The target is a nuclear transport factor 2 family protein from Bacteroidota. Its binding site spans helices and strands, mixing hydrophobic side chains, charged groups and exposed backbone.

Target sequence: MTTQEIANRLFELCKQGQSETAHNELYAAEAISTEKNMQGGLETATGMDAIREKNKKFQSMVEEVHGGYTNAPTVFGPYIFMEMGMDATMKGMGRMNMVEMCQYETKDGKIISERFFY

Starting nanobody: QVQLVESGGGMVQPGGSLRLSCAASGFTDDNGIYSWVRRAPGKGPEWVSYILFMGYMTIYADSVKGRFTISRDNAKNTLYLQMNSLKPEDTALYYCARYQGSRSTSKDYWGQGTQVTVSS

Here is the predicted structure of the unmutated complex.
């Protein structure tokens, strides 16, 4: 799959809420996930077991959804960028309006890295 | 003109299944969050399920986890709720709702609802 084909499939699955399908079809087994930690530094999850566990933890924290969106992806070389927003009440943290830029890096027809900026 | 039209409700015995549909039309974008909400007799609204884009996930109320499945057909702009192992307490008017697809957090669109009745 080309980077553009991966981006198109990723967006389709995003709109359907199908993270497991996306991980199985589009991610390399050794993919990494990077985002800032609560202290402003960086936190990296390595491999699909860690990425799936991180997603499970995030899902468990969502108490109520008030709104959200995703924009169509932009492709640049091997990279995919997708803006996402969510307005939700999170357990222990109250109502949060979260906006992030999602970056995905592709190699050999697979996503090898995801990075979230916020 | 923006419209959400629910269908697929009906009467079913306990343990049965139904599939609800919500046809969306008139929206100028396809990037808003969709959900199912229900209202049982004499009760206020209870959210049932969302498709949430951040994290690519489907989210369910505890009362329906493992029994209900939300899905979307992107090409048909149609939202579904597959309801299995139905119980009498699932009896309610089921609404499809679409939240604002921009950075706004206050504007909702609702359908007219479709009735689900679970009884012997």
């Amino acid at each position: 799959m080309t980077t553009q084909e991966i981006a198109n499939r990723l967006f389709e699955l995003c709109k359907q809420g199908q993270s497991e399908t996306a991980h199985n079809e589009l991610y390399a087994a050794e993919a990494i996930s990077t985002e800032k930690n609560m202290q402003g530094g960086l936190e990296t999850a390595t491999g699909m077991d860690a990425i799936r566990e991180k997603n499970k933890k995030f899902q468990s924290m969502v108490e109520e959804v008030h709104g959200g969106y995703t924009n169509a992806p932009t492709v640049f070389g091997p990279y995919i960028f997708m803006e996402m927003g969510m307005d939700a009440t999170m357990k222990g943290m109250g109502r949060m309006n979260m906006v992030e830029m999602c970056q995905y890096e592709t190699k050999d027809g697979k996503i090898i890295s995801e990075r979230f900026f916020y | 003109q923006v419209q959400l039209v629910e269908s697929g409700g009906g009467m079913v015995q306990p343990g049965g299944s139904l599939r609800l549909s919500c046809a969306a039309s008139g929206f100028t974008d396809d990037n808003g969050i969709y959900s199912w909400v229900r209202r049982a007799p004499g009760k206020g609204p209870e959210w049932v399920s969302y498709i949430l884009f951040m994290g690519y996930m489907t989210i369910y109320a505890d009362s329906v986890k493992g029994r209900f499945t939300i899905s979307r057909d992107n090409a048909k702009n149609t939202l579904y709720l597959q309801m299995n192992s139905l119980k009498p307490e699932d009896t309610a008017l089921y609404y499809c709702a679409r939240y604002q697809g921009s950075r706004s957090t206050s504007k909702d669109y609702w359908g007219q609802g479709t009735q689900v009745t679970v009884s012997s």

Both chains are numbered sequentially, without an antibody numbering scheme. All structures and outcomes here are computed, so they are plausible predictions that no experiment has checked.

What happens with phenylalanine in place of Gly101, a CDR3 residue that only grazes target Gly68 and Tyr69?

Prediction: Binding is greatly reduced, and the model cannot place the variant reliably. There may be no room for a ring, or the loop may need glycine's flexibility.

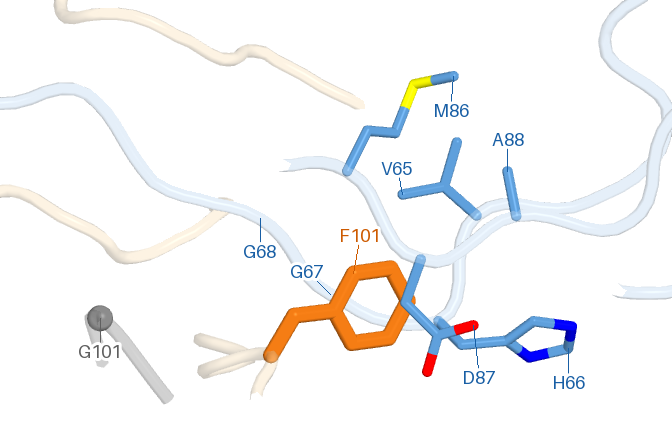
Phenylalanine in place of Gly101, overlaid on the earlier pose near target Gly67 and Gly68, with the old residue gray, the new orange and the target blue. Dashes in these pictures mark polar contacts in a single prediction; the text goes by what most predictions agree on, which may be fewer bonds.

What about serine in place of Tyr56? This CDR2 tyrosine rests against target Leu10, Leu13, Cys14, Ser19 and Met84, and hydrogen-bonds to Ser19 and Tyr104.

Prediction: Binding is essentially unchanged, and the starting design remains the current lead. Serine keeps contact with target Cys14 and Ser19 and adds a backbone hydrogen bond to Gln18, perhaps offsetting the lost ring.

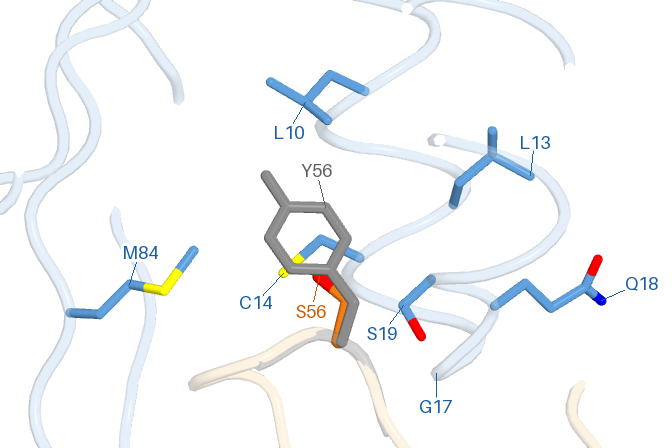
Serine in place of Tyr56, beside target Cys14, Gln18 and Ser19.

How does arginine in place of Tyr56 fare among those same target neighbors?

Prediction: It is expected to hurt badly, and no dependable pose emerges. A long, charged side chain probably suits the tyrosine's largely hydrophobic surroundings poorly.

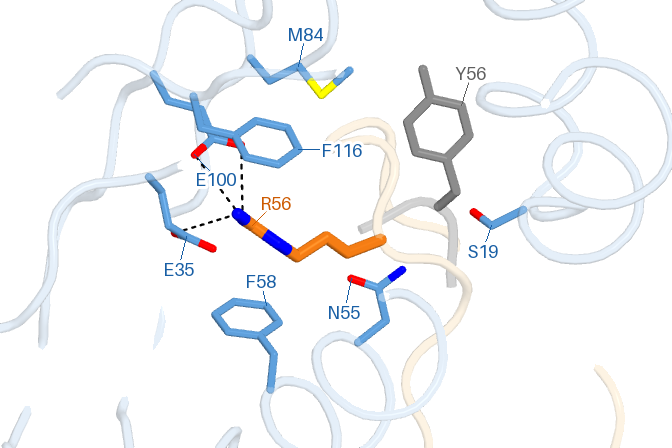
Arginine in place of Tyr56, with target Ser19, Phe58 and Met84.

And arginine in place of Gly55, a CDR2 residue that scarcely reaches target Ser19 and Asn55?

Prediction: Binding is improved, making this variant the current lead. Arginine forms salt bridges with target Glu35 and Glu100 and lies against Asn55, Phe58 and Phe116. It likely fills unused space, with its hydrocarbon stem beside the rings and its positive tip at the acids.

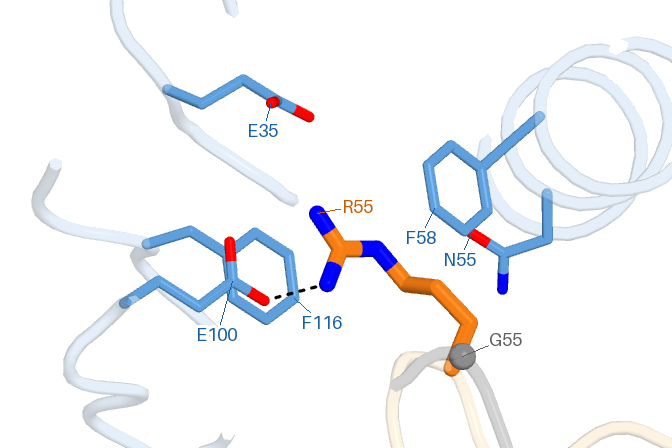
Arginine in place of Gly55, with target Glu35, Glu100, Phe58 and Phe116.

With Arg55 aboard, what does threonine in place of Tyr56 do? The tyrosine now touches target Leu10, Cys14, Ser19, Ala22 and Met84, and hydrogen-bonds to Tyr27 and Tyr104.

Prediction: Binding is reduced. Threonine reaches only target Cys14 and Ser19. Since serine was tolerated earlier, either threonine's branched shape fits poorly or the ring matters more alongside binder Arg55.

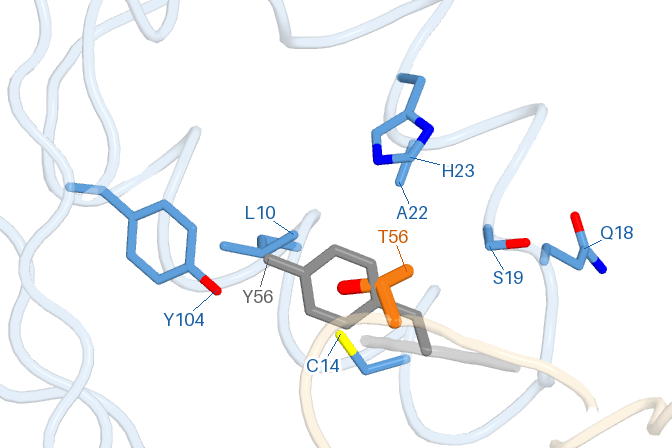
Threonine in place of Tyr56, near target Cys14, Ser19 and Tyr104.

What comes of pairing glycine in place of Arg55 with arginine in place of Tyr99? Binder Arg55 bridges to target Glu35 and Glu100, while Tyr99 in CDR3 covers target Gly67.

Prediction: The pair is expected to hurt severely, leaving the binding mode uncertain. Losing the salt bridges probably contributes, but the effect of binder Arg99 cannot be separated out.

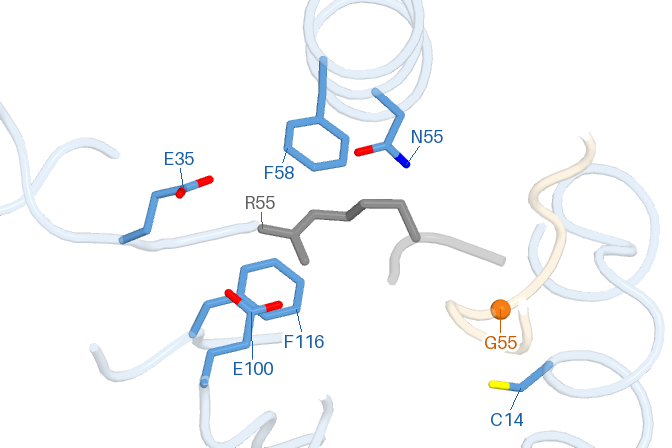
Glycine in place of Arg55, overlaid on the earlier pose near target Glu35 and Glu100.

How about aspartate in place of Phe53, whose CDR2 ring sits against target Cys14, Lys15, Tyr69 and Thr70?

Prediction: Binding is reduced. Aspartate forms a salt bridge with target Lys15, but binder Asp30 loses its own bridge to that lysine. Packing against target Cys14 disappears, and binder Met54 loses contact with target Phe58 and Gly85. The variant seems to give up packing merely to exchange salt bridges.

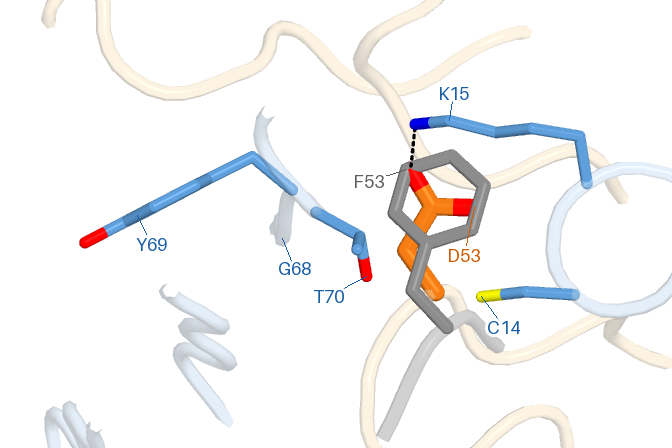
Aspartate in place of Phe53, beside target Cys14, Lys15 and Tyr69.

What does glutamate in place of Phe53 do on that same patch?

Prediction: Binding is about unchanged, so the current lead keeps phenylalanine. Glutamate also takes over the bridge to target Lys15, but stays against Cys14 and Thr70 and hydrogen-bonds to the latter. Its extra methylene may preserve packing that aspartate cannot.

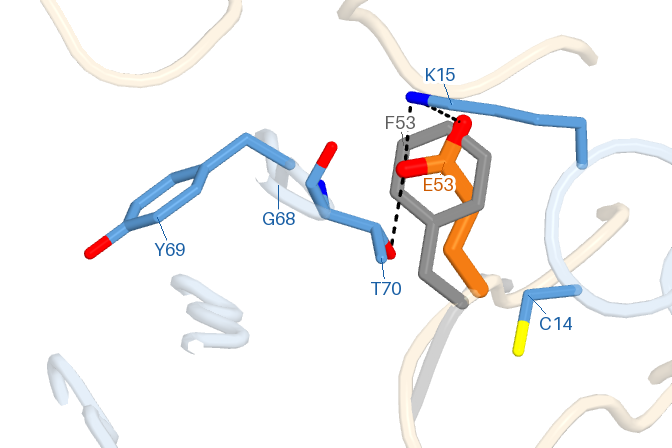
Glutamate in place of Phe53, beside target Cys14, Lys15 and Thr70.

What follows from tyrosine in place of Ile51, a CDR2 residue touching target Gln16?

Prediction: Binding is sharply reduced, with no trustworthy pose to explain why. The larger ring might crowd the target or disturb the base of CDR2.

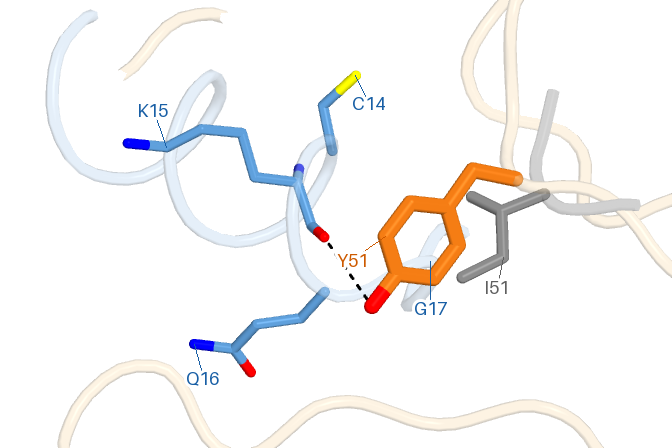
Tyrosine in place of Ile51, near target Gln16 and Gly17.

How does tyrosine in place of Met57 play out, where CDR2 leans on target Phe58 and Gln59?

Prediction: It is expected to hurt considerably. Tyrosine keeps both contacts and adds a hydrogen bond to target Asn55. However, binder Arg55 loses its packing against target Asn55 and Phe58, and binder Tyr56 loses a backbone hydrogen bond with target Ser19. The rigid ring appears to displace its neighbors.

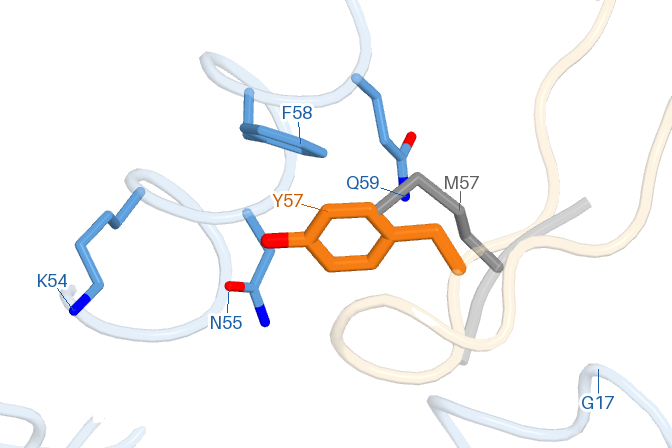
Tyrosine in place of Met57, with target Asn55, Phe58 and Gln59.

What if glutamine in place of Arg55 accompanies tyrosine in place of Met57? The arginine pairs with target Glu35 and Glu100, and both outgoing residues touch target Phe58.

Prediction: Binding is greatly reduced, and the complex cannot be modelled with confidence. Neutral glutamine cannot form the salt bridges, though the tyrosine was already very costly alone.

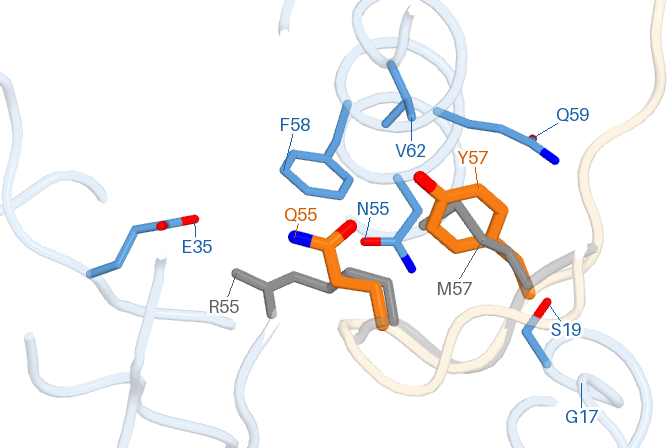
Glutamine in place of Arg55 and tyrosine in place of Met57, near target Glu35, Phe58 and Gln59.

What is the effect of proline in place of Leu52, the CDR2 side chain against target Val65 and Met86?

Prediction: Binding is reduced. Proline touches target Cys14 and Lys15 instead, while binder Phe53 leaves those residues and target Tyr69 for target Phe58. Binder Asp30 also ends up near the like-charged target Glu12. Proline's constrained backbone probably rearranges the loop.

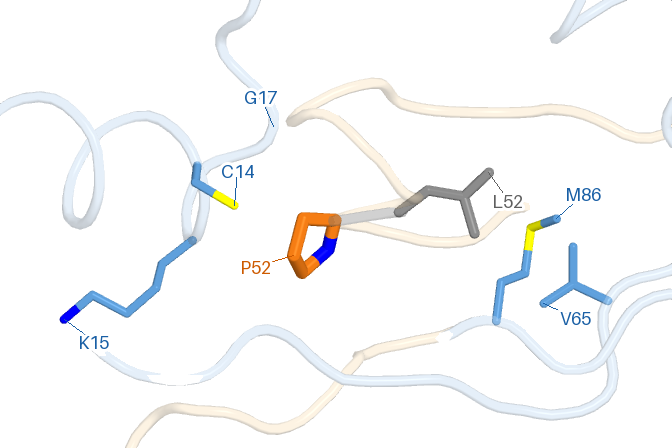
Proline in place of Leu52, with target Cys14, Lys15, Val65 and Met86.

Back at the ring touching target Cys14, Lys15, Tyr69 and Thr70, what about glutamine in place of Phe53?

Prediction: Little changes in expected binding, and phenylalanine stays. Glutamine retains packing against target Cys14 and Thr70, as glutamate did and aspartate did not. That pattern suggests reach matters more here than charge or aromaticity.

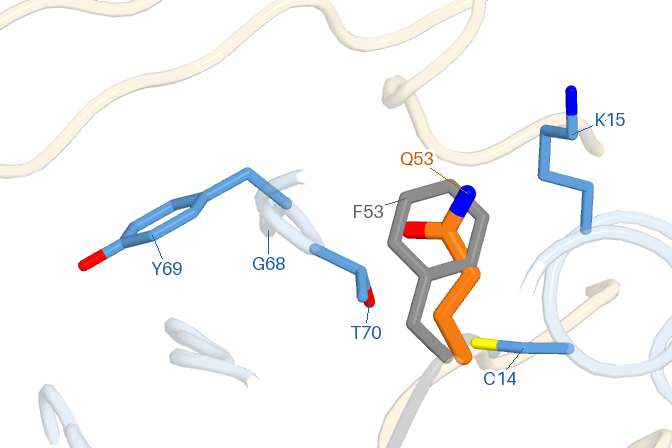
Glutamine in place of Phe53, beside target Cys14 and Thr70.

How does CDR1 respond to histidine in place of Ile33, which lies over target Gly67 and Gly68?

Prediction: This mutation is expected to hurt. Histidine keeps those contacts and hydrogen-bonds to the backbone of target Gly68, but binder Tyr50 loses its hydrogen bond to target Val65. A polar ring may sit less comfortably on this strand than an aliphatic side chain.

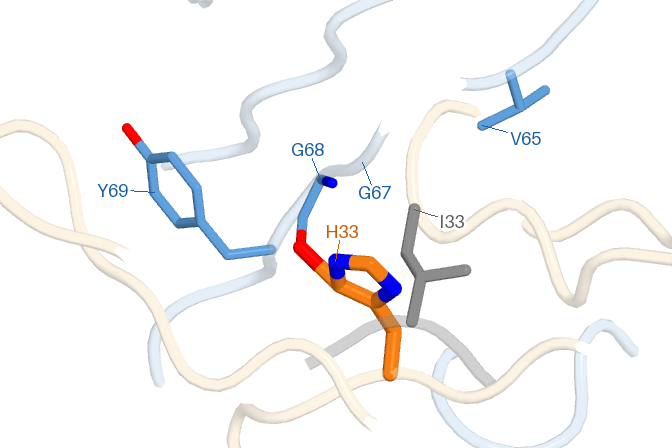
Histidine in place of Ile33, near target Val65, Gly67 and Gly68.

What happens with proline in place of Gln100, a CDR3 residue with no consistent target contact?

Prediction: Binding is improved, and Pro100 joins Arg55 in the current lead. Its backbone hydrogen-bonds with that of target Gly68, necessarily through the carbonyl because proline lacks an amide hydrogen. Binder Asn31 also gains contacts with target Tyr69 and Thr70. Proline may hold CDR3 in a shape that meets the strand.

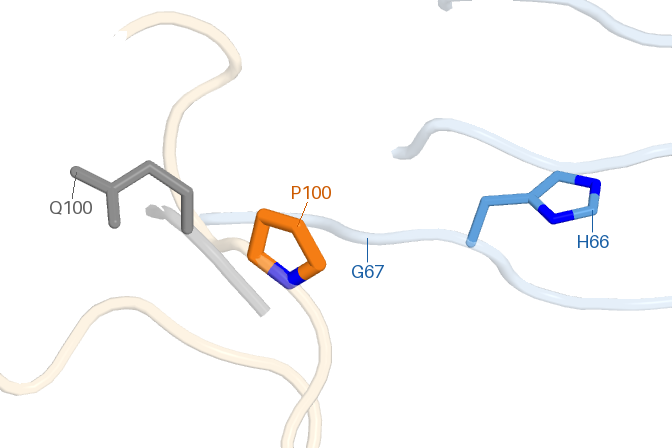
Proline in place of Gln100, near target His66 and Gly67.

What do valine in place of Ile33 and valine in place of Leu52 do together? The isoleucine now touches target Val65, Gly67 and Gly68, and the leucine target Val65 and Met86.

Prediction: The pair is expected to help, and both are kept. The valines preserve those contacts except the one with target Gly68. Binder Met57 now reaches target Met86, and framework residues Arg72 and Asn74 gain contacts with target Lys15. Smaller side chains may let the surfaces settle closer, though neither mutation can be credited alone.

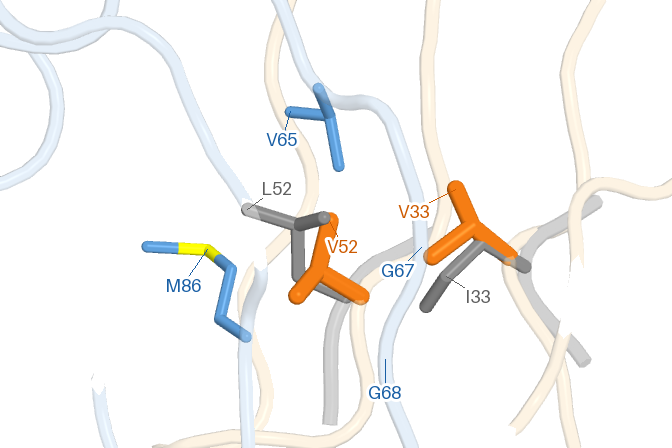
Valine in place of both Ile33 and Leu52, with target Val65, Gly67 and Met86.

This last variant is the best overall. It carries Val33, Val52, Arg55 and Pro100, its modelled interface is confident, and its predicted binding is greatly improved over the start.

Final sequence: QVQLVESGGGMVQPGGSLRLSCAASGFTDDNGVYSWVRRAPGKGPEWVSYIVFMRYMTIYADSVKGRFTISRDNAKNTLYLQMNSLKPEDTALYYCARYPGSRSTSKDYWGQGTQVTVSS

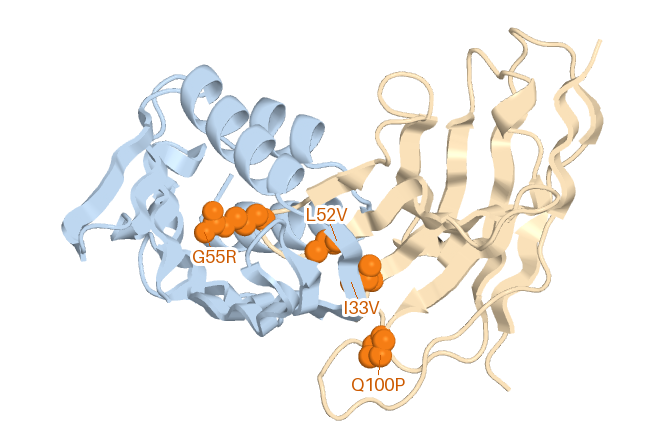
The final complex, with the target pale blue, the binder pale orange and the mutated side chains as orange spheres.

Against this target, the predictions favor an interface centered on CDR2. Binder position 55 benefits from a long, positive side chain that reaches target Glu35 and Glu100. Beside it, binder Met54 covers target Met84, Met86 and Met98, while the flexible Met57 meets target Phe58. Tyrosine suits position 56, although serine was tolerated before Arg55 arrived. Position 53 seems to need enough length to reach target Cys14 and Thr70.

Along the target strand from Val65 to Thr70, the predictions favor compact aliphatic residues at binder positions 33 and 52, with hydrogen bonds to the target backbone from binder Asn31, Gly32, Tyr50 and Pro100. They argue against aromatic rings at binder positions 33, 51, 57 and 101, proline at 52, aspartate at 53, and arginine or threonine at 56. A new hydrogen bond or salt bridge is no guarantee of better predicted binding when neighboring residues lose contacts to accommodate it.